# Reading a minibinder's interface with a DUF1071 protein

The target was a DUF1071 domain-containing protein, possibly represented here by a single domain. Its binding site spread across strands, loops and helices, mixing aromatic and aliphatic surfaces with charged side chains.

Target sequence: MDSRYNAVKTVPQSALKIIDFGKLKGKYDISPQWRWEILTEVYGMCGVGWYFDIVDTEQVFVEATGETMLYVKVNLYIKEGNEWSKPIPGYGGDFLIYKDKNGYHGNDEAFKMAVTDALGTAAKMIGVGADVYRGLQDTKINAAAEKEKKEKEFDPHNAYAIILKMANEHGLNEEQVAHQLTEMFGVGVIDNITRNQMSKLYDWVKGYEVDNK

The starting design, a 93-residue helical minibinder: SSLREQYAESLLSDPLARAEVRELAERVVDQFGVTDLADLVELVAAFLKTVREEAAGVIRRGSGDDPSSYQARRIYVLARHFRDPDLLARALS

The predicted pose of the binder on its target:
Amino acid sequence: MDSRYNAVKTVPQSALKIIDFGKLKGKYDISPQWRWEILTEVYGMCGVGWYFDIVDTEQVFVEATGETMLYVKVNLYIKEGNEWSKPIPGYGGDFLIYKDKNGYHGNDEAFKMAVTDALGTAAKMIGVGADVYRGLQDTKINAAAEKEKKEKEFDPHNAYAIILKMANEHGLNEEQVAHQLTEMFGVGVIDNITRNQMSKLYDWVKGYEVDNK
Amino acid sequence: SSLREQYAESLLSDPLARAEVRELAERVVDQFGVTDLADLVELVAAFLKTVREEAAGVIRRGSGDDPSSYQARRIYVLARHFRDPDLLARALS
């Protein structure tokens, strides 16, 4: 294994940013600053031992939502003796204009974030942060153990909330779903609904959009 | 191929992004006991819509150099792209 690969694959704890928001809480992100620093330490100064070009950008208007996506391609180069490497491609993206419940918003950081994302992708091709991905493989083994623990604790309220979110995308409101639940099982108490009964309610919600065309 | 399509392929080859989507899908499986891939994709896509909206709210309130805003932008991009049923099915299969 190339000694430079070994030098870049392990991310120091100080460069791992724990995601502390939303449904991804507890996951890691790699500091972009560390990526610049490790490239410089291993390959030399930017412009001398490594550099990149922004080689393509594309803005895509999403007609259905009115949002605009930005996509970026970079080519990363590392110095090999007296010659530059072949291009190491990286792809990145971010929103340029996004929509939420409060309307449309511009993202003045879009190009910076998309380029940073693209370079991170290219750097992975030469082993930067590879041990983070191995940790995710080991976490999948541990996640299997955690999944077995969670299978003991069915939560009907959480399951119902998820079904309601899907139902809304199919044109059903909460009253319609609650009515169907009562029709199917004769009981309006969510706490008493089994996993199998919730799966049957899901099947009904899924079929509803097919019938409405 | 378009840059959007090249980005999508790059995202599918990203072990971190794939692992996070699969973990979210496993939460959905744990809640519903779903065995059909098409059904799983539909439920996970609905779940990721909620994640996307939470992240978008944080982005709207934050500045570009705020670490929370950066993390929210990462989550938003992941959730938006993997909410696409075709891309999500490929990530989960």

All structures were computed, and every effect on binding was predicted from those modelled interfaces rather than measured. Each mutant carried one or more swaps and was compared with its parent, the best design up to that point.

## Binder helices 2 and 3

Introducing Q31E into the binder left its predicted affinity about the same. Glutamine and glutamate alike only grazed the target around D155 and R195, so the added charge on helix 2 probably had little to act on. The parent stayed.

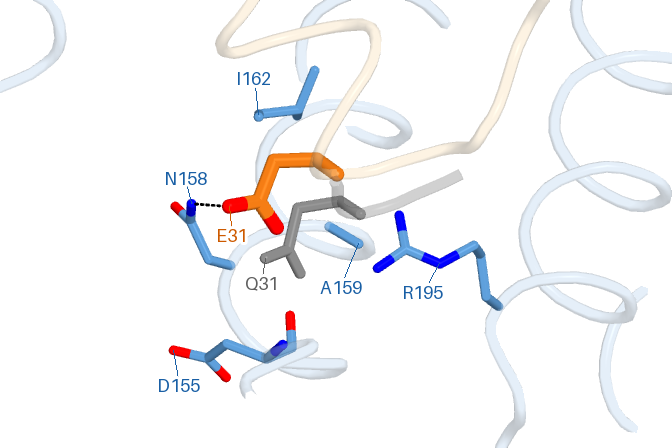
Q31E near target D155, N158 and R195, with the old side chain gray, the new one orange and target residues blue. Here and below, any dashes link polar atoms that lie close in one sampled model; the text goes by what most predictions agree on, which may be fewer bonds.

The mutant combining L24T and K49E was predicted to be highly beneficial. Binder position 24 gave up its packing on the target's own L24. On helix 3, position 49 traded a salt bridge with target E169 for contact with target K165, while binder A46 and T50 gained packing along that target helix. A closer fit there may explain the gain, though neither swap was tested alone. Both were carried forward.

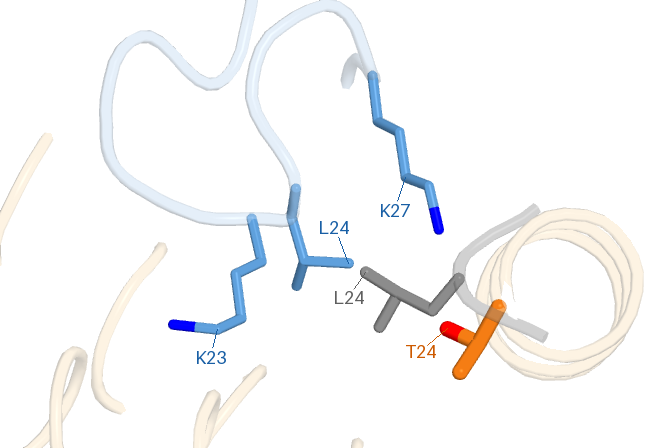
L24T beside target K23, L24 and K27.

Predicted binding strength with L43A and R60G seemed lower than the parent's. A43 still touched target Y202, but G60 lost the arginine's salt bridge to target D100 and its packing on Y98 and H105. Glycine has no side chain to replace these and tends to loosen helices, although the smaller residue at 43 may also have contributed.

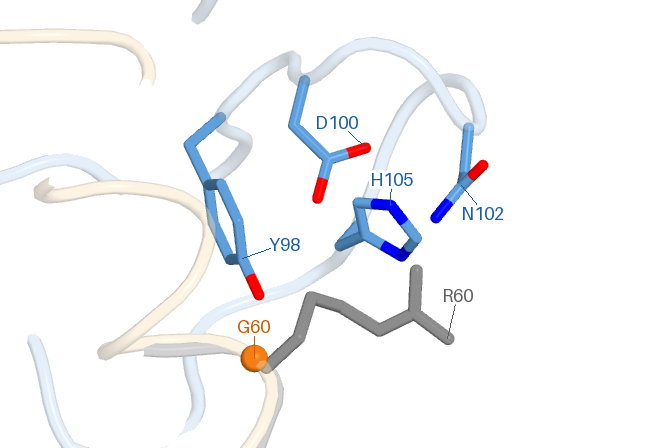
R60G with target Y98, D100 and H105.

Computed affinity after L43R and E53L was reduced. R43 lost the leucine's packing on target Y202, while L53 exchanged a salt bridge with target K165 for contact with D100. A charge now occupied a hydrophobic position and a hydrophobic group a charged one, and either mismatch could have been costly.

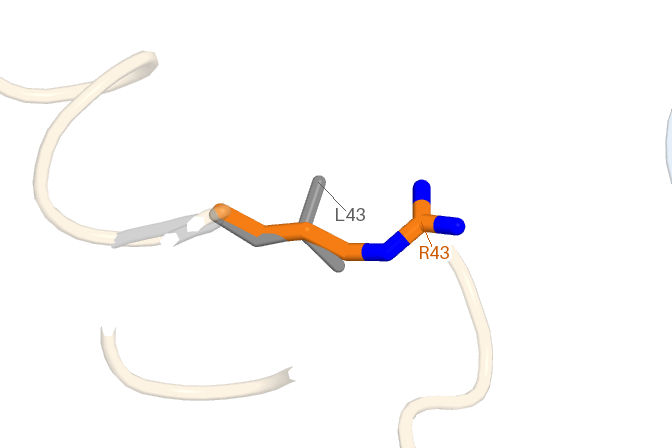
L43R, with the old binder laid onto the new pose and no target residue near enough to draw.

## Binder helix 4 and the loop before it

With D65W and Y76W, modelled engagement with the target faded sharply. In the loop, W65 lost the salt bridge to target K112. On helix 4, W76 still lay against target F95 and Y98 but lacked the tyrosine's hydrogen bonds to E67 and the K99 backbone. The binder's pose also shifted.

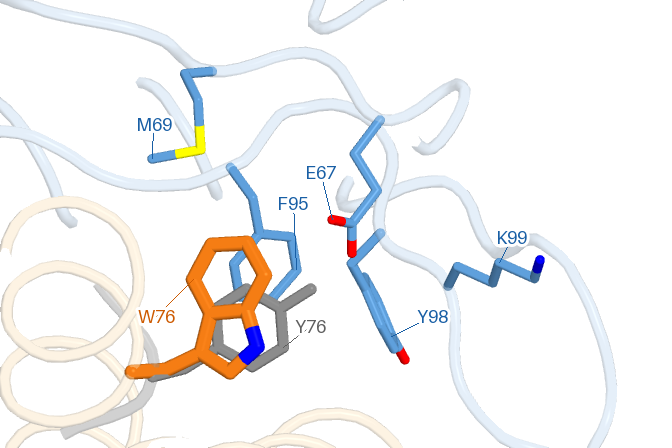
Y76W in the double mutant, among target E67, F95, Y98 and K99.

By the model's reckoning, Y76W alone made a weaker binder than the parent. Tryptophan added packing on target M69 but again lost those hydrogen bonds, suggesting that extra ring surface could not replace the tyrosine hydroxyl. The milder penalty implied that D65W had contributed to the previous drop.

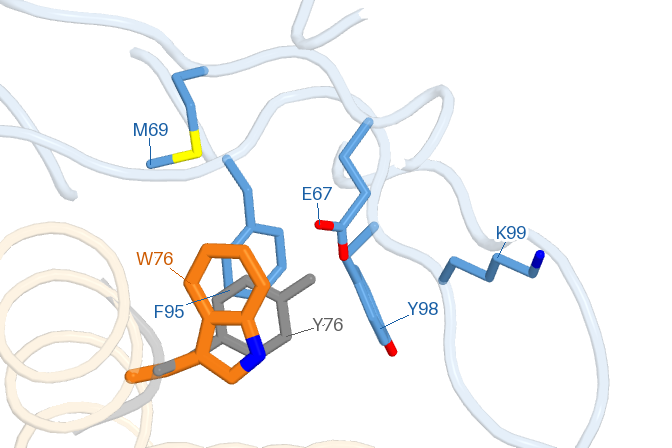
Y76W alone, among target E67, M69, F95 and Y98.

Introducing D65E greatly lowered predicted affinity. The parent's aspartate paired with target K112, whereas the mutant could not be placed reliably, leaving its contacts unknown. Glutamate keeps the charge but adds a methylene group, so the loop may have depended on aspartate's reach or shape.

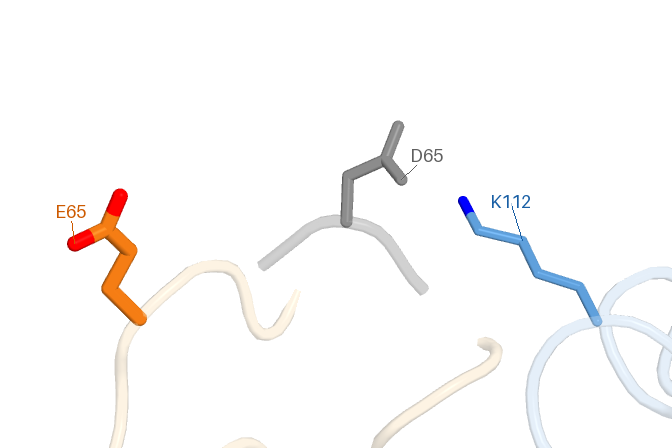
D65E laid onto the parent's pose, beside target K112.

The computed verdict on R74E was strongly detrimental. Binder R74 had only brushed target D29 and D117, and no dependable pose emerged for the mutant. Repulsion was a plausible cause, since the swap would put a negative charge beside those aspartates.

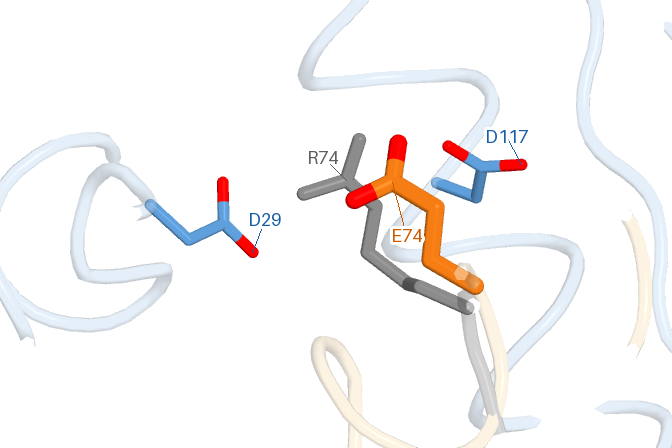
R74E laid onto the parent's pose, near target D29 and D117.

## Around target I19, F21 and L24

Binding of the A72S mutant was predicted to be weaker than the parent's. Alanine had rested on target F21, whereas serine merely skirted target I19 and L24. A hydroxyl is costly to remove from water without a partner, which may have made it a poor match for this nonpolar patch.

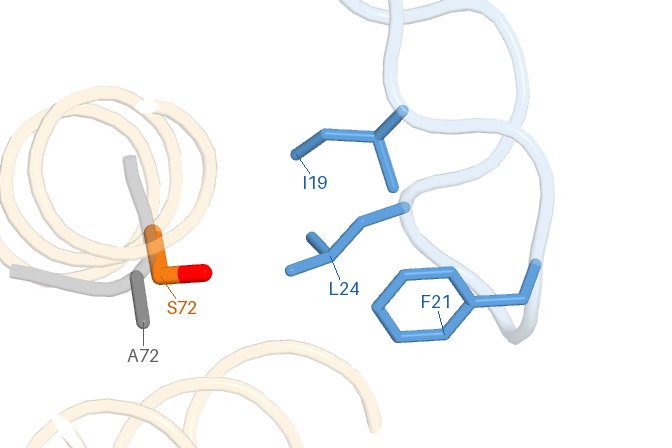
A72S beside target I19, F21 and L24.

Predicted affinity after E20L improved. The glutamate on helix 2 had scarcely reached target K27, but leucine settled against target L24, as did binder L16. The swap apparently turned a little-used charge into useful hydrophobic surface. E20L joined L24T and K49E in the parent.

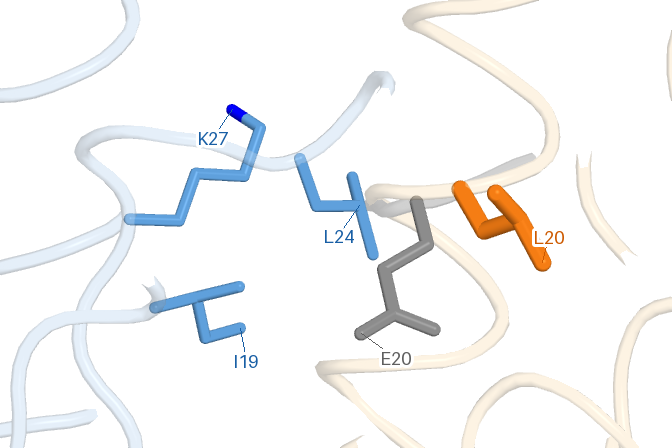
E20L with target I19, L24 and K27.

Engagement was expected to fall steeply with A72Y and R73G. Y72 spread over target I19, F21 and L24, while binder L16 and L20 lost their hold on that leucine. G73 gave up the arginine's hydrogen bond to target N107. Crowding by tyrosine, a helix loosened by glycine, or both could have been responsible.

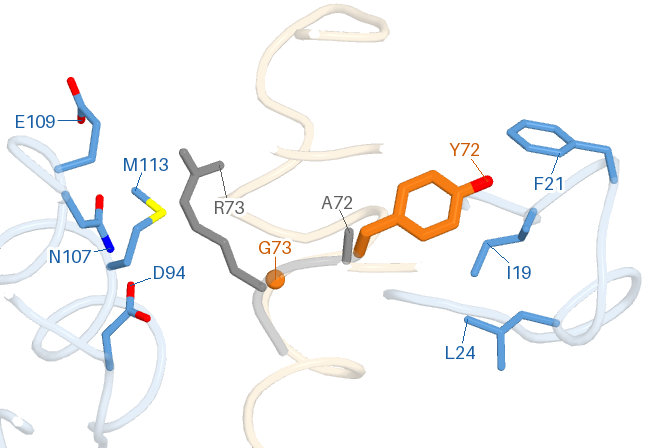
A72Y and R73G with target I19, F21, L24 and N107.

## Target K23 and the helical surface around I162

The model rated the mutant with R27D and F47A a stronger binder than its parent. R27 had hovered near the like-charged target K23, whereas D27 formed a salt bridge with it and a hydrogen bond to target N158. A47 kept contact with target I162 but released K23 and N158. Removing the ring may have made room for the aspartate, though the swaps were never separated. Both entered the parent.

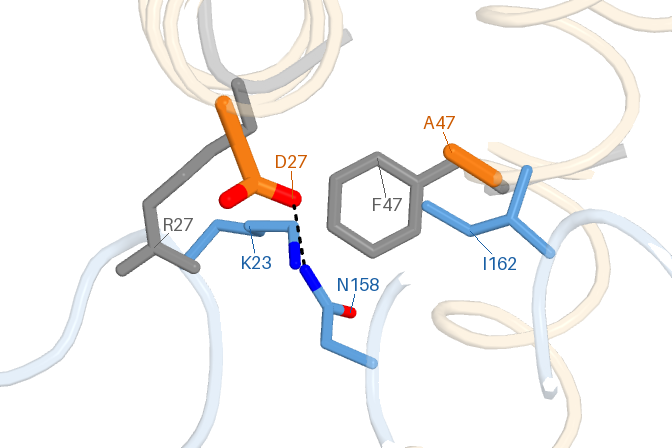
R27D and F47A with target K23, N158 and I162.

Introducing E26R and L43I kept predicted affinity roughly level. Binder position 26 switched its salt bridge from target K140 to E146, and I43 retained packing on target M166 and Y202 while adding I162. Each swap seemed to replace an interaction with a similar one, and neither was kept.

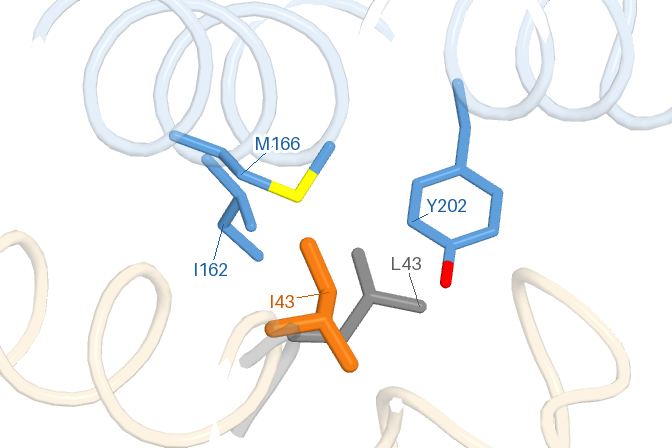
L43I against target I162, M166 and Y202.

## The target's strands and neighboring loops

The prediction for L3E with R74V was severely detrimental. On helix 1, L3 had nestled among target strand residues including Y71, V72 and Y91, and in this parent R74 formed a salt bridge with target D117. The mutant gave no trustworthy pose. Burying a charge at position 3 and removing one at 74 were both plausible costs.

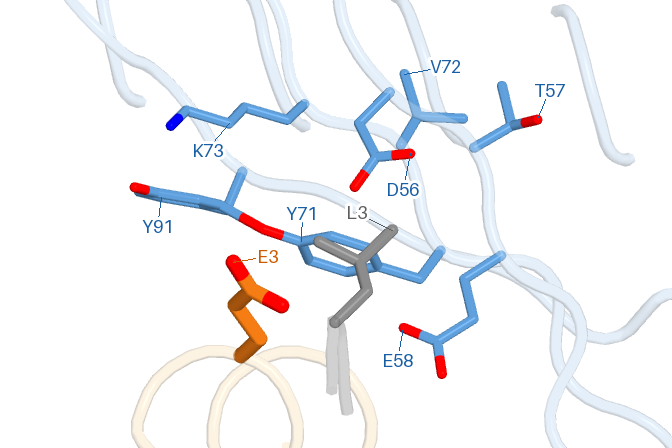
L3E among target D56, E58, Y71, V72 and Y91.

Modelled binding strength with R60N and Q71T seemed level with the parent's. N60 lost the salt bridge to target D100 but hydrogen-bonded to it and to Y98. T71 stayed on target I19 and added a hydrogen bond to D29. The new polar contacts may have offset the losses, and the parent was retained.

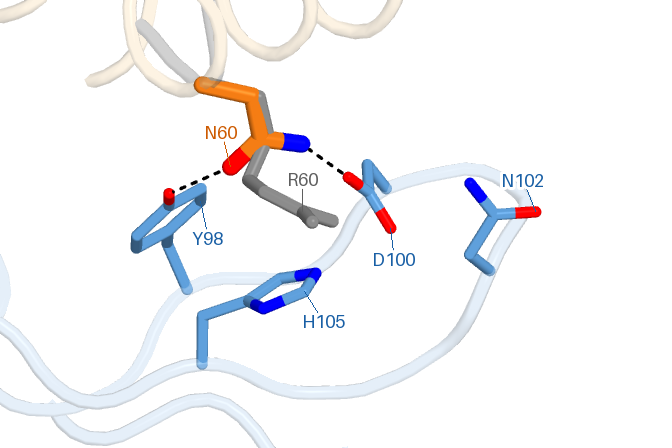
R60N with target Y98, D100 and H105.

Expected affinity after L20H was essentially unchanged. Histidine still leaned on target L24, although the leucine's contact with target K23 disappeared. Together with E20L, this suggested that position 20 benefited from a largely uncharged side chain able to cover target L24. Leucine stayed.

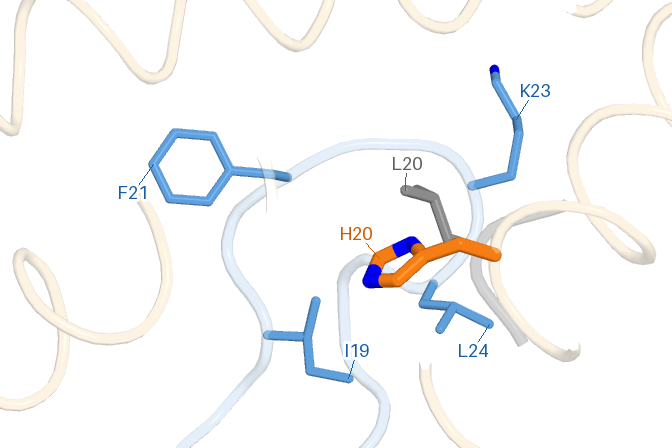
L20H beside target I19, F21, K23 and L24.

The Y7I mutant's engagement likely faded, according to the prediction. Isoleucine preserved contact with target Y71 and Y91 but no longer reached G92 and G93. Glycines leave a strand's backbone exposed, and a long, flat ring probably covered it better than a short, branched side chain.

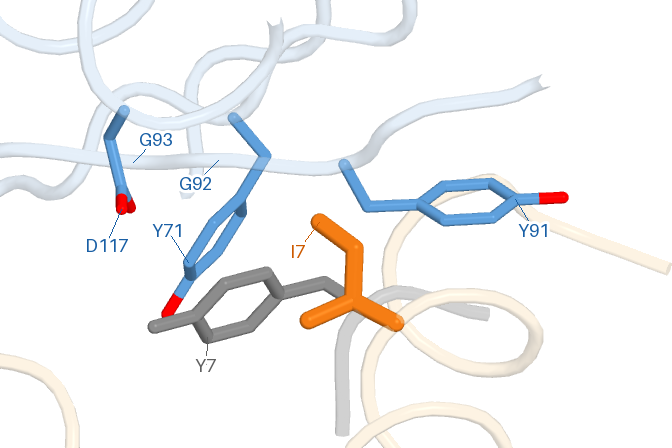
Y7I with target Y71, Y91, G92 and G93.

By the model's estimate, V51M bound about as well as the parent. Methionine kept the valine's contact with target K23 and extended to G22, while binder E54 lost its hydrogen bond to the G22 backbone. Gains and losses may have cancelled, and the swap was not adopted.

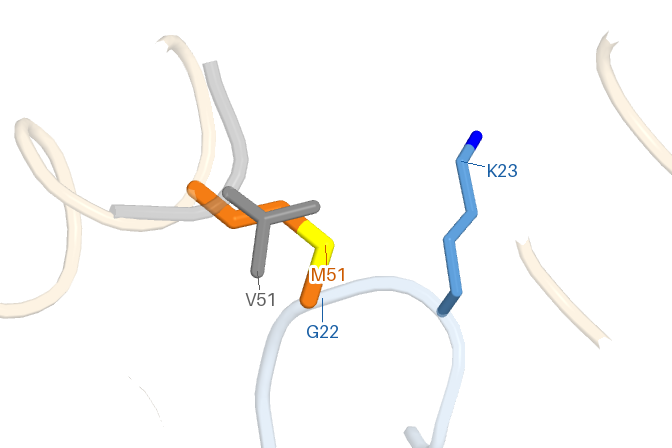
V51M beside target G22 and K23.

## The interface as a whole

The best design carried E20L, L24T, R27D, F47A and K49E. It was predicted to bind far better than the start, with a confidently modelled interface.

Final sequence: SSLREQYAESLLSDPLARALVRETAEDVVDQFGVTDLADLVELVAAALETVREEAAGVIRRGSGDDPSSYQARRIYVLARHFRDPDLLARALS

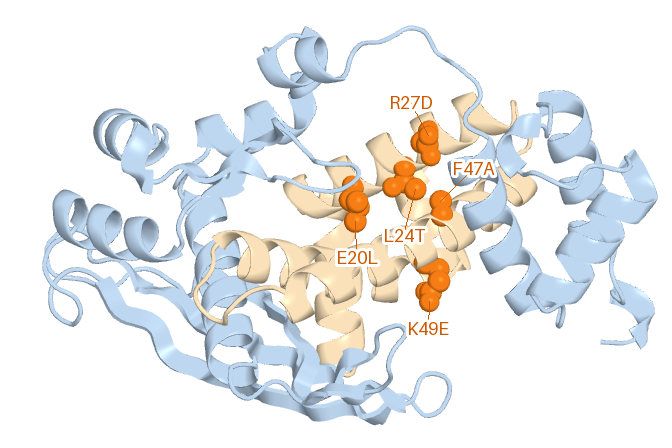
The final complex, with the target pale blue, the binder pale orange and side chains that differ from the start as orange spheres.

Against the target's strands, the predictions favored a binder with an aromatic ring at 7 and a tyrosine at 76 that could both pack and hydrogen-bond. They preferred aspartate specifically at 65, facing target K112, and arginine at 74, near target D117. The patch around target F21 and L24 suited alanine at binder position 72 and leucine or histidine at 20.

Paired swaps gave less certain support to leucine at binder position 3, leucine or isoleucine at 43, and hydrogen-bonding side chains at 60 and 73. They also favored acidic residues facing target K23 and K165: binder D27 together with a small A47, and E49 together with T24.

The predictions argued against glutamate at binder position 65 or 74, tryptophan at 76, serine at 72 and isoleucine at 7, and more tentatively against charges at 3 or 43 and glycine in the contacting helices. Overall, they favored covering the target's nonpolar patches while preserving the geometry of the polar contacts around them.